Substitutions in a nanobody directed at a winged helix-turn-helix protein

The target was a winged helix-turn-helix domain-containing protein from unclassified Elusimicrobiota.

Target sequence: MEEDIGKTAGTIWNYLNQNGPVKTIKLKSELGISNTAMFMALGWLSRENKIVITESGHSFNISLKSE

Starting nanobody, numbered sequentially along the chain: QVQLVESGGGLVQAGGSLRLSCAVSGRTRGIKVYGWFRQAPGKEREFVAGILVIDGITYVADSAKGRFTISRDNAKNSVYLQMDSLKPEDTALYYCAAARSINLDRIRDDDRYDYWGQGTQVTVSS

The two are predicted to dock like this:
Amino acid sequence: MEEDIGKTAGTIWNYLNQNGPVKTIKLKSELGISNTAMFMALGWLSRENKIVITESGHSFNISLKSE
Amino acid sequence: QVQLVESGGGLVQAGGSLRLSCAVSGRTRGIKVYGWFRQAPGKEREFVAGILVIDGITYVADSAKGRFTISRDNAKNSVYLQMDSLKPEDTALYYCAAARSINLDRIRDDDRYDYWGQGTQVTVSS
């Protein structure tokens, strides 16, 4: 469980690095993961200070933190 | 169309090592995942290891953790399975597989892989 969360977080980071910001609905469908797996991995990345999660209306945008 | 050709199988004594190779050719653009599966006589085909193209992150079945390593050489269009500390229970026909979707929740499911090789036999004697 913990190992898989870290791996999923790494894959999300690489996706963002290659494709830029993405809405959570698209991220979920592009990686083929459940809501639970996605948000646990997003929590992992947020704890590591790697991403910005922005509310926009009824959705969330995920982007890499600027350096 | 994608072609996968496995090689490197053979007869080896328990405790030994083998390296399987999978040569990938054809329209490989868009392949997102490679995997190794195996099927022993009378058993269902089972996941051994997988690797994501996007980041190189690997997934290994519990039965193979610490003993088998999947890797990929982008320049050679090849996927490898290094098998160490082999046991008679590892005797099986080993298949290389590829998929055009990441579909990470199902990375261990054989029915989500789009392309398959013919397999290479690994036989581990006691």

All structures and effects on binding described here were computed, and none was measured.

The first variant, p.Ile54Leu + p.Asp105Glu, was predicted to bind better than the starting nanobody and became the best design so far. In CDR2, Leu54 kept the packing against target Tyr15 and the backbone hydrogen bond to target Gln18, although it no longer packed against that glutamine. In CDR3, the longer Glu105 still held target Gly32 and Ile33 but lacked the aspartate's hydrogen bond to the backbone of target Ser34. These contacts did not explain the gain.

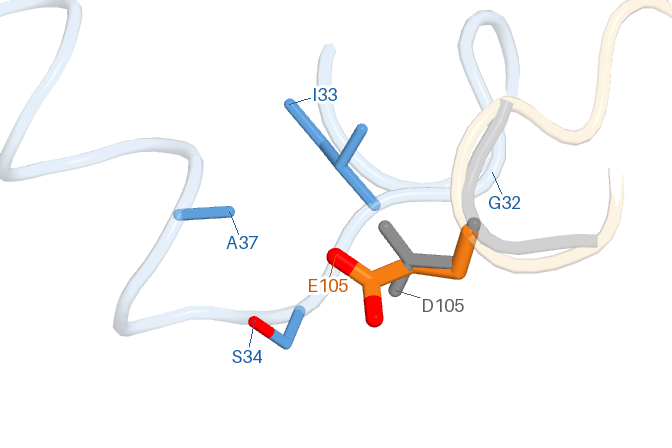
The p.Asp105Glu substitution, with the old side chain in gray, the new one in orange and target Gly32, Ile33 and Ser34 in blue. Dashes in these pictures mark polar contacts in a single prediction; some don't hold up in repeat predictions, and the text doesn't count them.

The variant p.Ile57Tyr + p.Glu105Pro ranked far lower, and no reliable complex was predicted. Binder Ile57 had rested against target Lys7 and Gly10, while Glu105 had shared a backbone hydrogen bond with target Gly32. Proline lacks an amide hydrogen and restricts the chain, so it may have disrupted that pairing, though it was not tested alone.

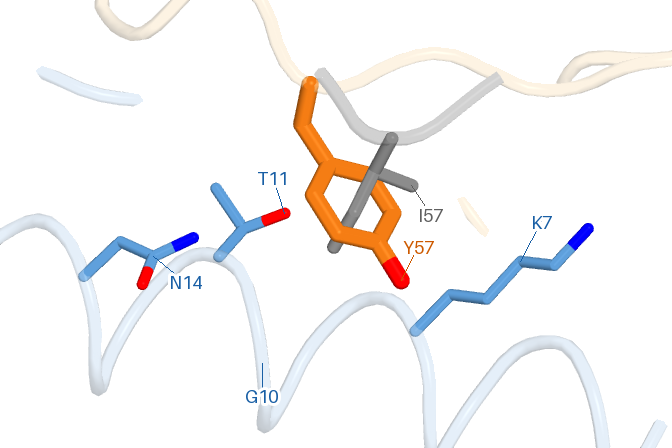
The p.Ile57Tyr substitution beside target Lys7, Gly10, Thr11 and Asn14.

With p.Asp55Phe + p.Leu104Tyr, predicted binding was much worse, and the nanobody could not be placed with confidence. Its Asp55 had formed a hydrogen bond to target Thr11, which a phenylalanine side chain cannot make. Its Leu104 had lain against target Ile33, where a larger ring bearing a hydroxyl may have fitted poorly.

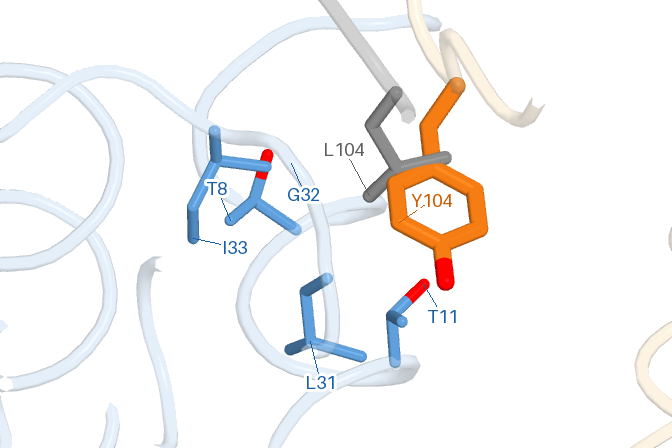
The p.Leu104Tyr substitution among target Thr8, Thr11, Leu31 and Ile33.

Next, p.Ile102Arg + p.Asn103Val ranked far lower than the best design so far. Binder Arg102 preserved the packing against target Leu31 and added a salt bridge to target Glu30. However, Val103 lost the asparagine's backbone hydrogen bond to target Leu31, and neighbouring Leu104 lost its bond to target Gly32. The new salt bridge apparently could not compensate for a disturbed fit between CDR3 and the target backbone.

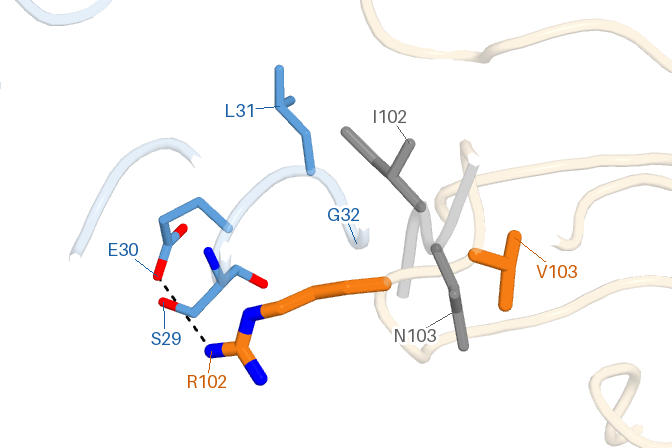
The p.Ile102Arg + p.Asn103Val substitutions beside target Glu30, Leu31 and Gly32.

The chemically conservative p.Asp55Glu + p.Leu104Ile + p.Glu105Asp was predicted to bind far worse and gave no dependable binding geometry. Aspartate at binder position 105 had been compatible with the starting interface, which cast suspicion on the other substitutions. A longer acid at 55 may have overshot target Thr11, or branching nearer the backbone at 104 may have hindered pairing with target Leu31 and Gly32.

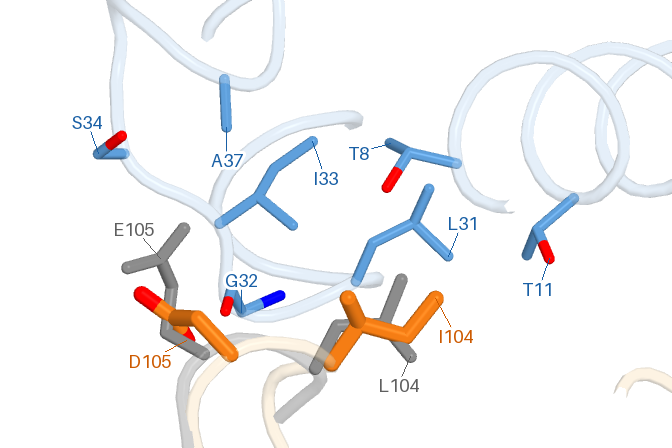
The p.Leu104Ile + p.Glu105Asp substitutions, superimposed on the earlier pose, near target Leu31 to Ser34.

For p.Ile57Phe + p.Ile102Pro, the ranking was lower. Both new residues retained their target partners, Lys7 and Gly10 for Phe57 and Leu31 for Pro102. Nearby, however, binder Leu52 left target Thr11, and binder Asn103 lost its backbone bond to target Leu31, suggesting that the altered shapes displaced their neighbours.

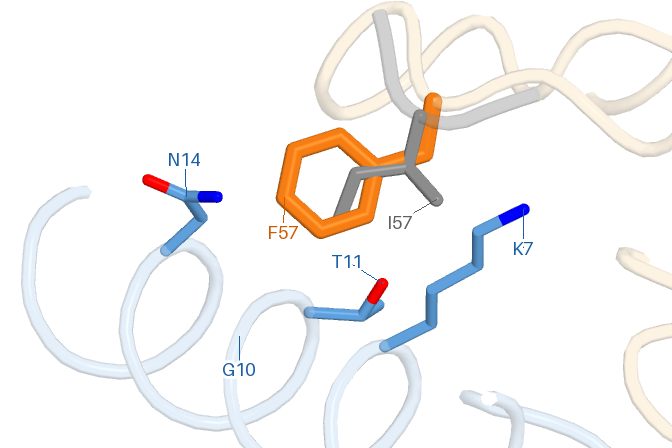
The p.Ile57Phe substitution with target Lys7, Gly10 and Thr11.

The combination p.Ile57Asn + p.Tyr59Trp + p.Asn103Phe also ranked lower. Binder Asn57 exchanged nonpolar packing for hydrogen bonds to target Thr11 and the Lys7 backbone, and Trp59 lay against that lysine as the tyrosine had. In CDR3, Phe103 only grazed the target, and the backbone bonds from positions 103 and 105 to target Leu31 and Gly32 disappeared. The added polar contacts seemingly did not offset these losses.

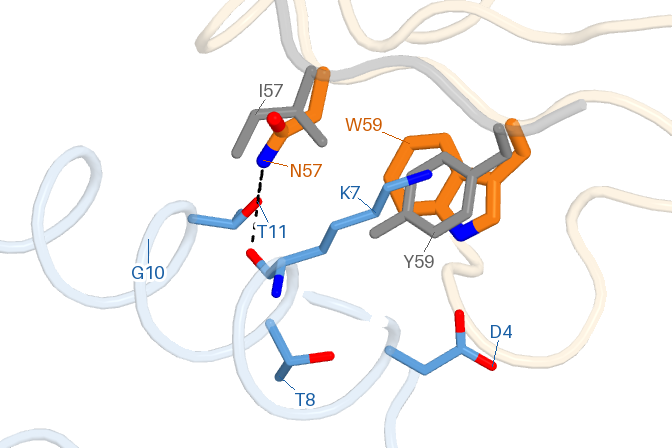
The p.Ile57Asn + p.Tyr59Trp substitutions near target Asp4, Lys7, Gly10 and Thr11.

The variant p.Gly30Asn + p.Ser101Lys ranked higher and was carried forward. Neither binder position, 30 in CDR1 or 101 in CDR3, touched the target consistently before or after. Binder Leu104 gained packing against target Leu31, while Asn103 lost its backbone bond to the same residue. An indirect effect on loop shape was possible, but the contacts gave no clear explanation.

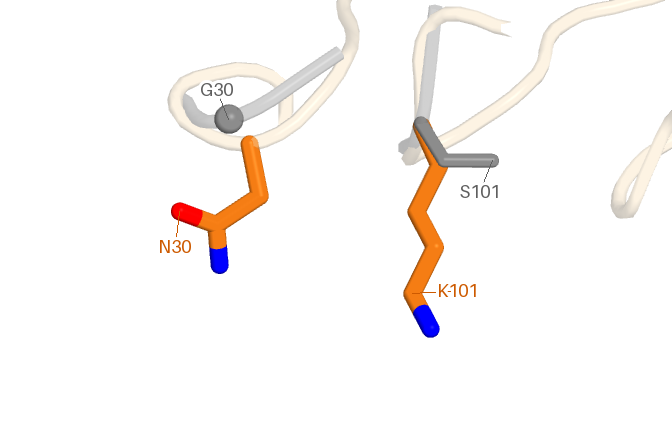
The p.Gly30Asn + p.Ser101Lys substitutions, with no target residue near enough to draw.

Adding p.Val33Thr + p.Asp109Ser + p.Arg112Ala gave better predicted binding, and this became the best design so far. The substitutions made a CDR1 residue more polar and replaced opposite charges in CDR3 with small neutral residues, all without stable target contact. Hydrogen bonds from binder Glu105 to target Ser34, which came and went among the models, were lost here. The interface therefore did not account for the improvement.

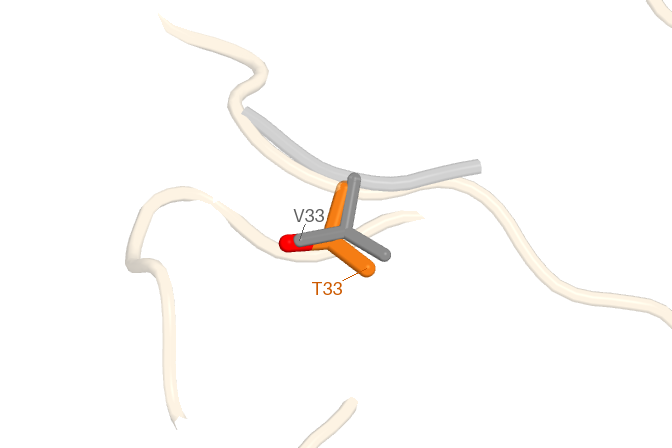
The p.Val33Thr substitution, with no target residue within drawing range.

The variant p.Leu54Val + p.Ile57Phe + p.Tyr59Phe ranked much lower and yielded no convincing complex. Valine shortened the side chain that had reached target Tyr15, Phe57 added bulk beside target Gly10, and Phe59 removed the hydroxyl from the ring lying against target Lys7. Together they may have spoiled the fit of CDR2 along this helix.

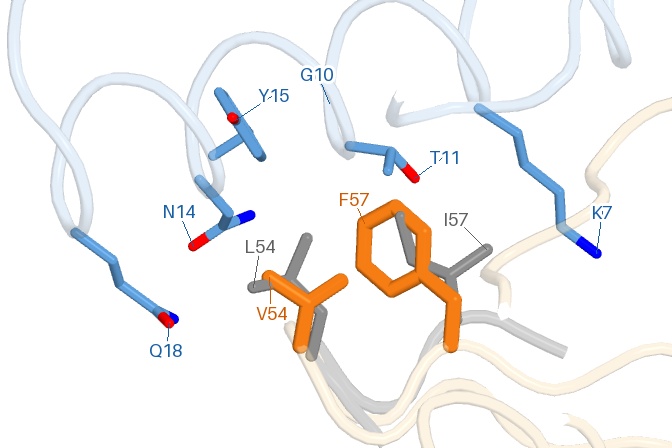
The p.Leu54Val + p.Ile57Phe substitutions alongside target Lys7, Gly10, Tyr15 and Gln18.

Binding was predicted to be far worse for p.Tyr59Glu + p.Leu104Ser, whose position on the target was uncertain. Binder Tyr59 had packed against target Lys7, and Leu104 against target Leu31 and Ile33. Although glutamate could in principle pair with the lysine, both substitutions removed nonpolar surface that probably helped to seat the loops.

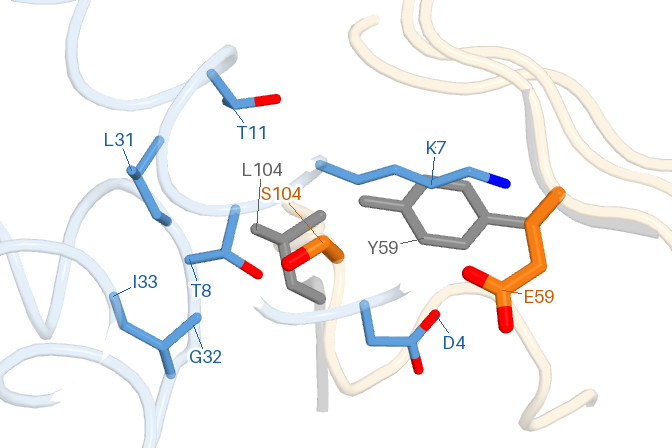
The p.Tyr59Glu + p.Leu104Ser substitutions, overlaid on the earlier pose, with target Lys7, Leu31 and Ile33.

Likewise, p.Tyr59Lys + p.Glu105Pro ranked far lower, with no trustworthy arrangement of the complex. Binder Lys59 would have put a positive charge where a ring had met target Lys7. Proline at 105 may again have interfered with backbone bonding to target Gly32, but the effects could not be separated.

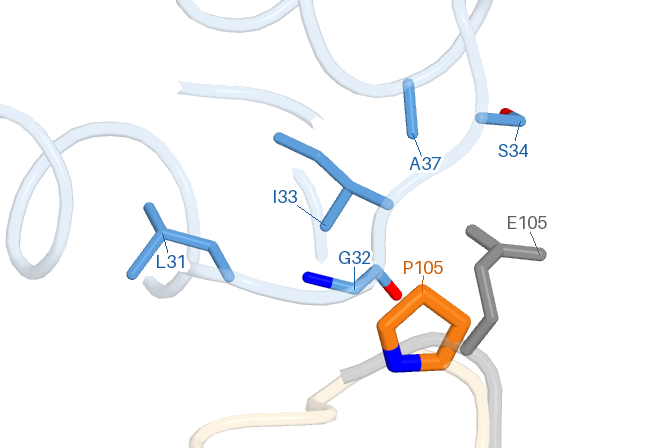
The p.Glu105Pro substitution, placed on the earlier pose, beside target Gly32, Ile33 and Ser34.

The adjacent substitutions p.Ile57Tyr + p.Thr58Tyr made predicted binding worse. Binder Tyr57 still met target Lys7 and Gly10, and Tyr58 kept the backbone hydrogen bond to that lysine. Yet binder Leu52 lost contact with target Thr11, and the salt bridge from binder Arg108 to target Asp4 broke. As with phenylalanine at 57, aromatic bulk may have been accommodated locally at a cost elsewhere.

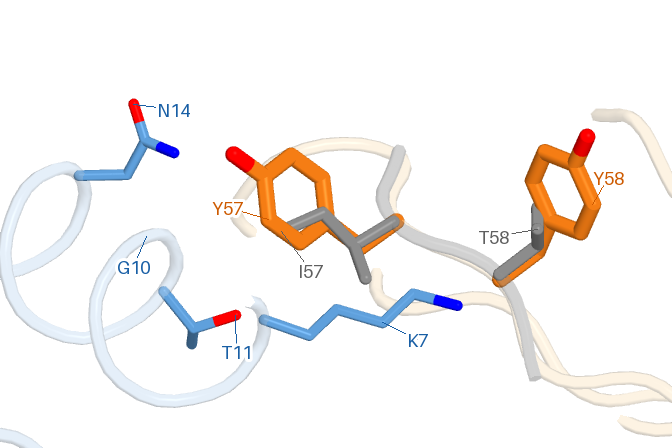
The p.Ile57Tyr + p.Thr58Tyr substitutions near target Lys7, Gly10 and Thr11.

The variant p.Leu52Ile + p.Glu105Asp + p.Asp111Gly ranked lower. Binder Asp105 recovered the hydrogen bond to the backbone of target Ser34, but Ile52 did not maintain the leucine's packing against target Thr11. Binder position 111 had no consistent target contact in either form. The lost packing, or added flexibility from glycine, may have outweighed the restored bond.

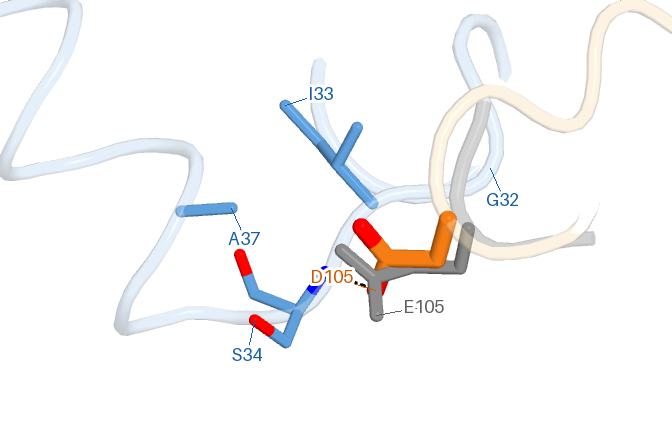
The p.Glu105Asp substitution with target Gly32, Ile33, Ser34 and Ala37.

A far lower ranking followed p.Tyr59Phe + p.Arg108Ser. Binder Ser108 could not replace the arginine's salt bridge to target Asp4, and Phe59 only brushed target Lys7. Packing against target Gly10 and Thr11 also diminished, and binder Leu104 lost its backbone bond to target Gly32. Despite new hydrogen bonds from binder Glu105 to target Ser34, the pattern suggested a general loosening of the interface.

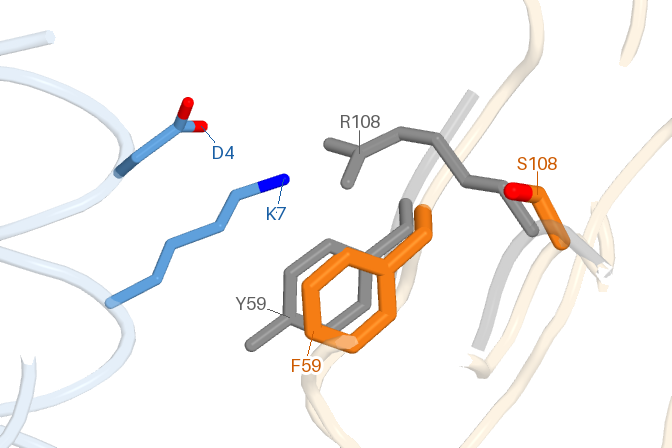
The p.Tyr59Phe + p.Arg108Ser substitutions beside target Asp4 and Lys7.

The variant p.Leu52Tyr + p.Ile102Tyr + p.Glu105Val was predicted to bind much worse and had no well-defined placement. Tyrosines replaced the aliphatic side chains that had met target Thr11 and Leu31, possibly crowding those sites. The branched valine may also have strained the binder backbone where it paired with target Gly32.

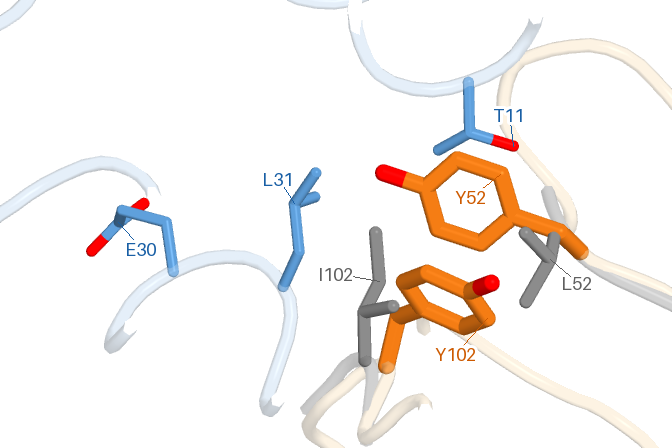
The p.Leu52Tyr + p.Ile102Tyr substitutions, superimposed on the earlier pose, with target Thr11, Glu30 and Leu31.

With p.Leu54Tyr + p.Glu105Arg, the design ranked far lower. Binder Tyr54 reached more widely than leucine, packing against target Asn14, Tyr15 and Gln18 and exchanging the bond to Gln18 for hydrogen bonds to Asn19 and the helix backbone. Binder Arg105 kept its backbone bond to target Gly32 but shifted its packing from Ile33 to Ser34. That shift or the charge reversal may have been costly, although the contacts did not settle the cause.

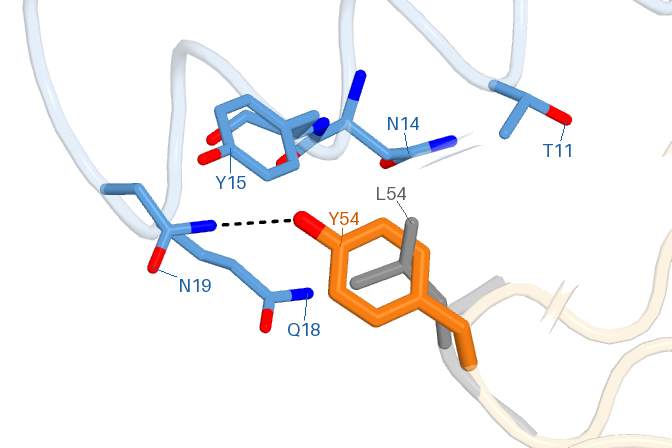
The p.Leu54Tyr substitution among target Asn14, Tyr15, Gln18 and Asn19.

The best design overall carried p.Gly30Asn + p.Val33Thr + p.Ile54Leu + p.Ser101Lys + p.Asp105Glu + p.Asp109Ser + p.Arg112Ala. It was predicted to bind far better than the starting nanobody, with a confidently modelled interface.

Final sequence: QVQLVESGGGLVQAGGSLRLSCAVSGRTRNIKTYGWFRQAPGKEREFVAGILVLDGITYVADSAKGRFTISRDNAKNSVYLQMDSLKPEDTALYYCAAARKINLERIRSDDAYDYWGQGTQVTVSS

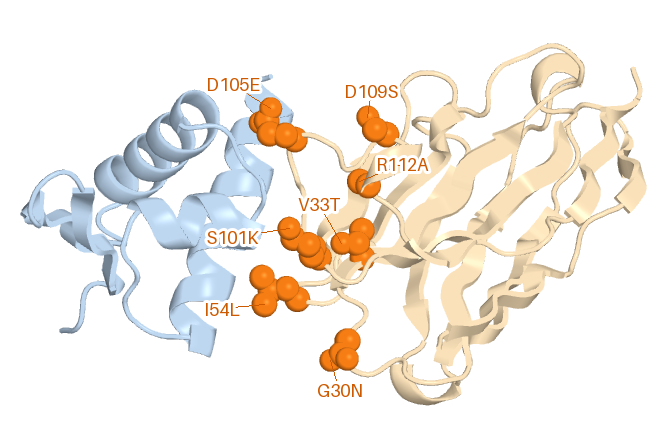
The final complex, with the target in pale blue, the binder in pale orange and side chains differing from the start as orange spheres.

Along the target's first helix, the predictions favored medium-sized aliphatic binder residues: Leu52 against Thr11, Leu54 against Tyr15, and Ile57 against Lys7 and Gly10. They also favored retaining the binder's short acid, Asp55, for hydrogen bonding to target Thr11, and its Tyr59 ring and Thr58 backbone at target Lys7. Positive charges at binder Lys65, in the framework, and Arg108 paired with target Glu3 and Asp4, respectively, although Lys65 was never varied.

At target Leu31 to Ile33, the preferred CDR3 combined nonpolar packing by Ile102 and Leu104 with backbone hydrogen bonds from positions 104 and 105, the latter carrying an acidic side chain. The predictions disfavored variants with aromatic residues at binder positions 52, 54, 55 or 57, proline at 102 or 105, or any tested replacement of Tyr59, Leu104 or Arg108, though each was assessed only in combination. Overall, they favored conservative changes at the interface and substitutions outside it, whereas extra contacts brought no benefit when existing packing or backbone pairing was lost.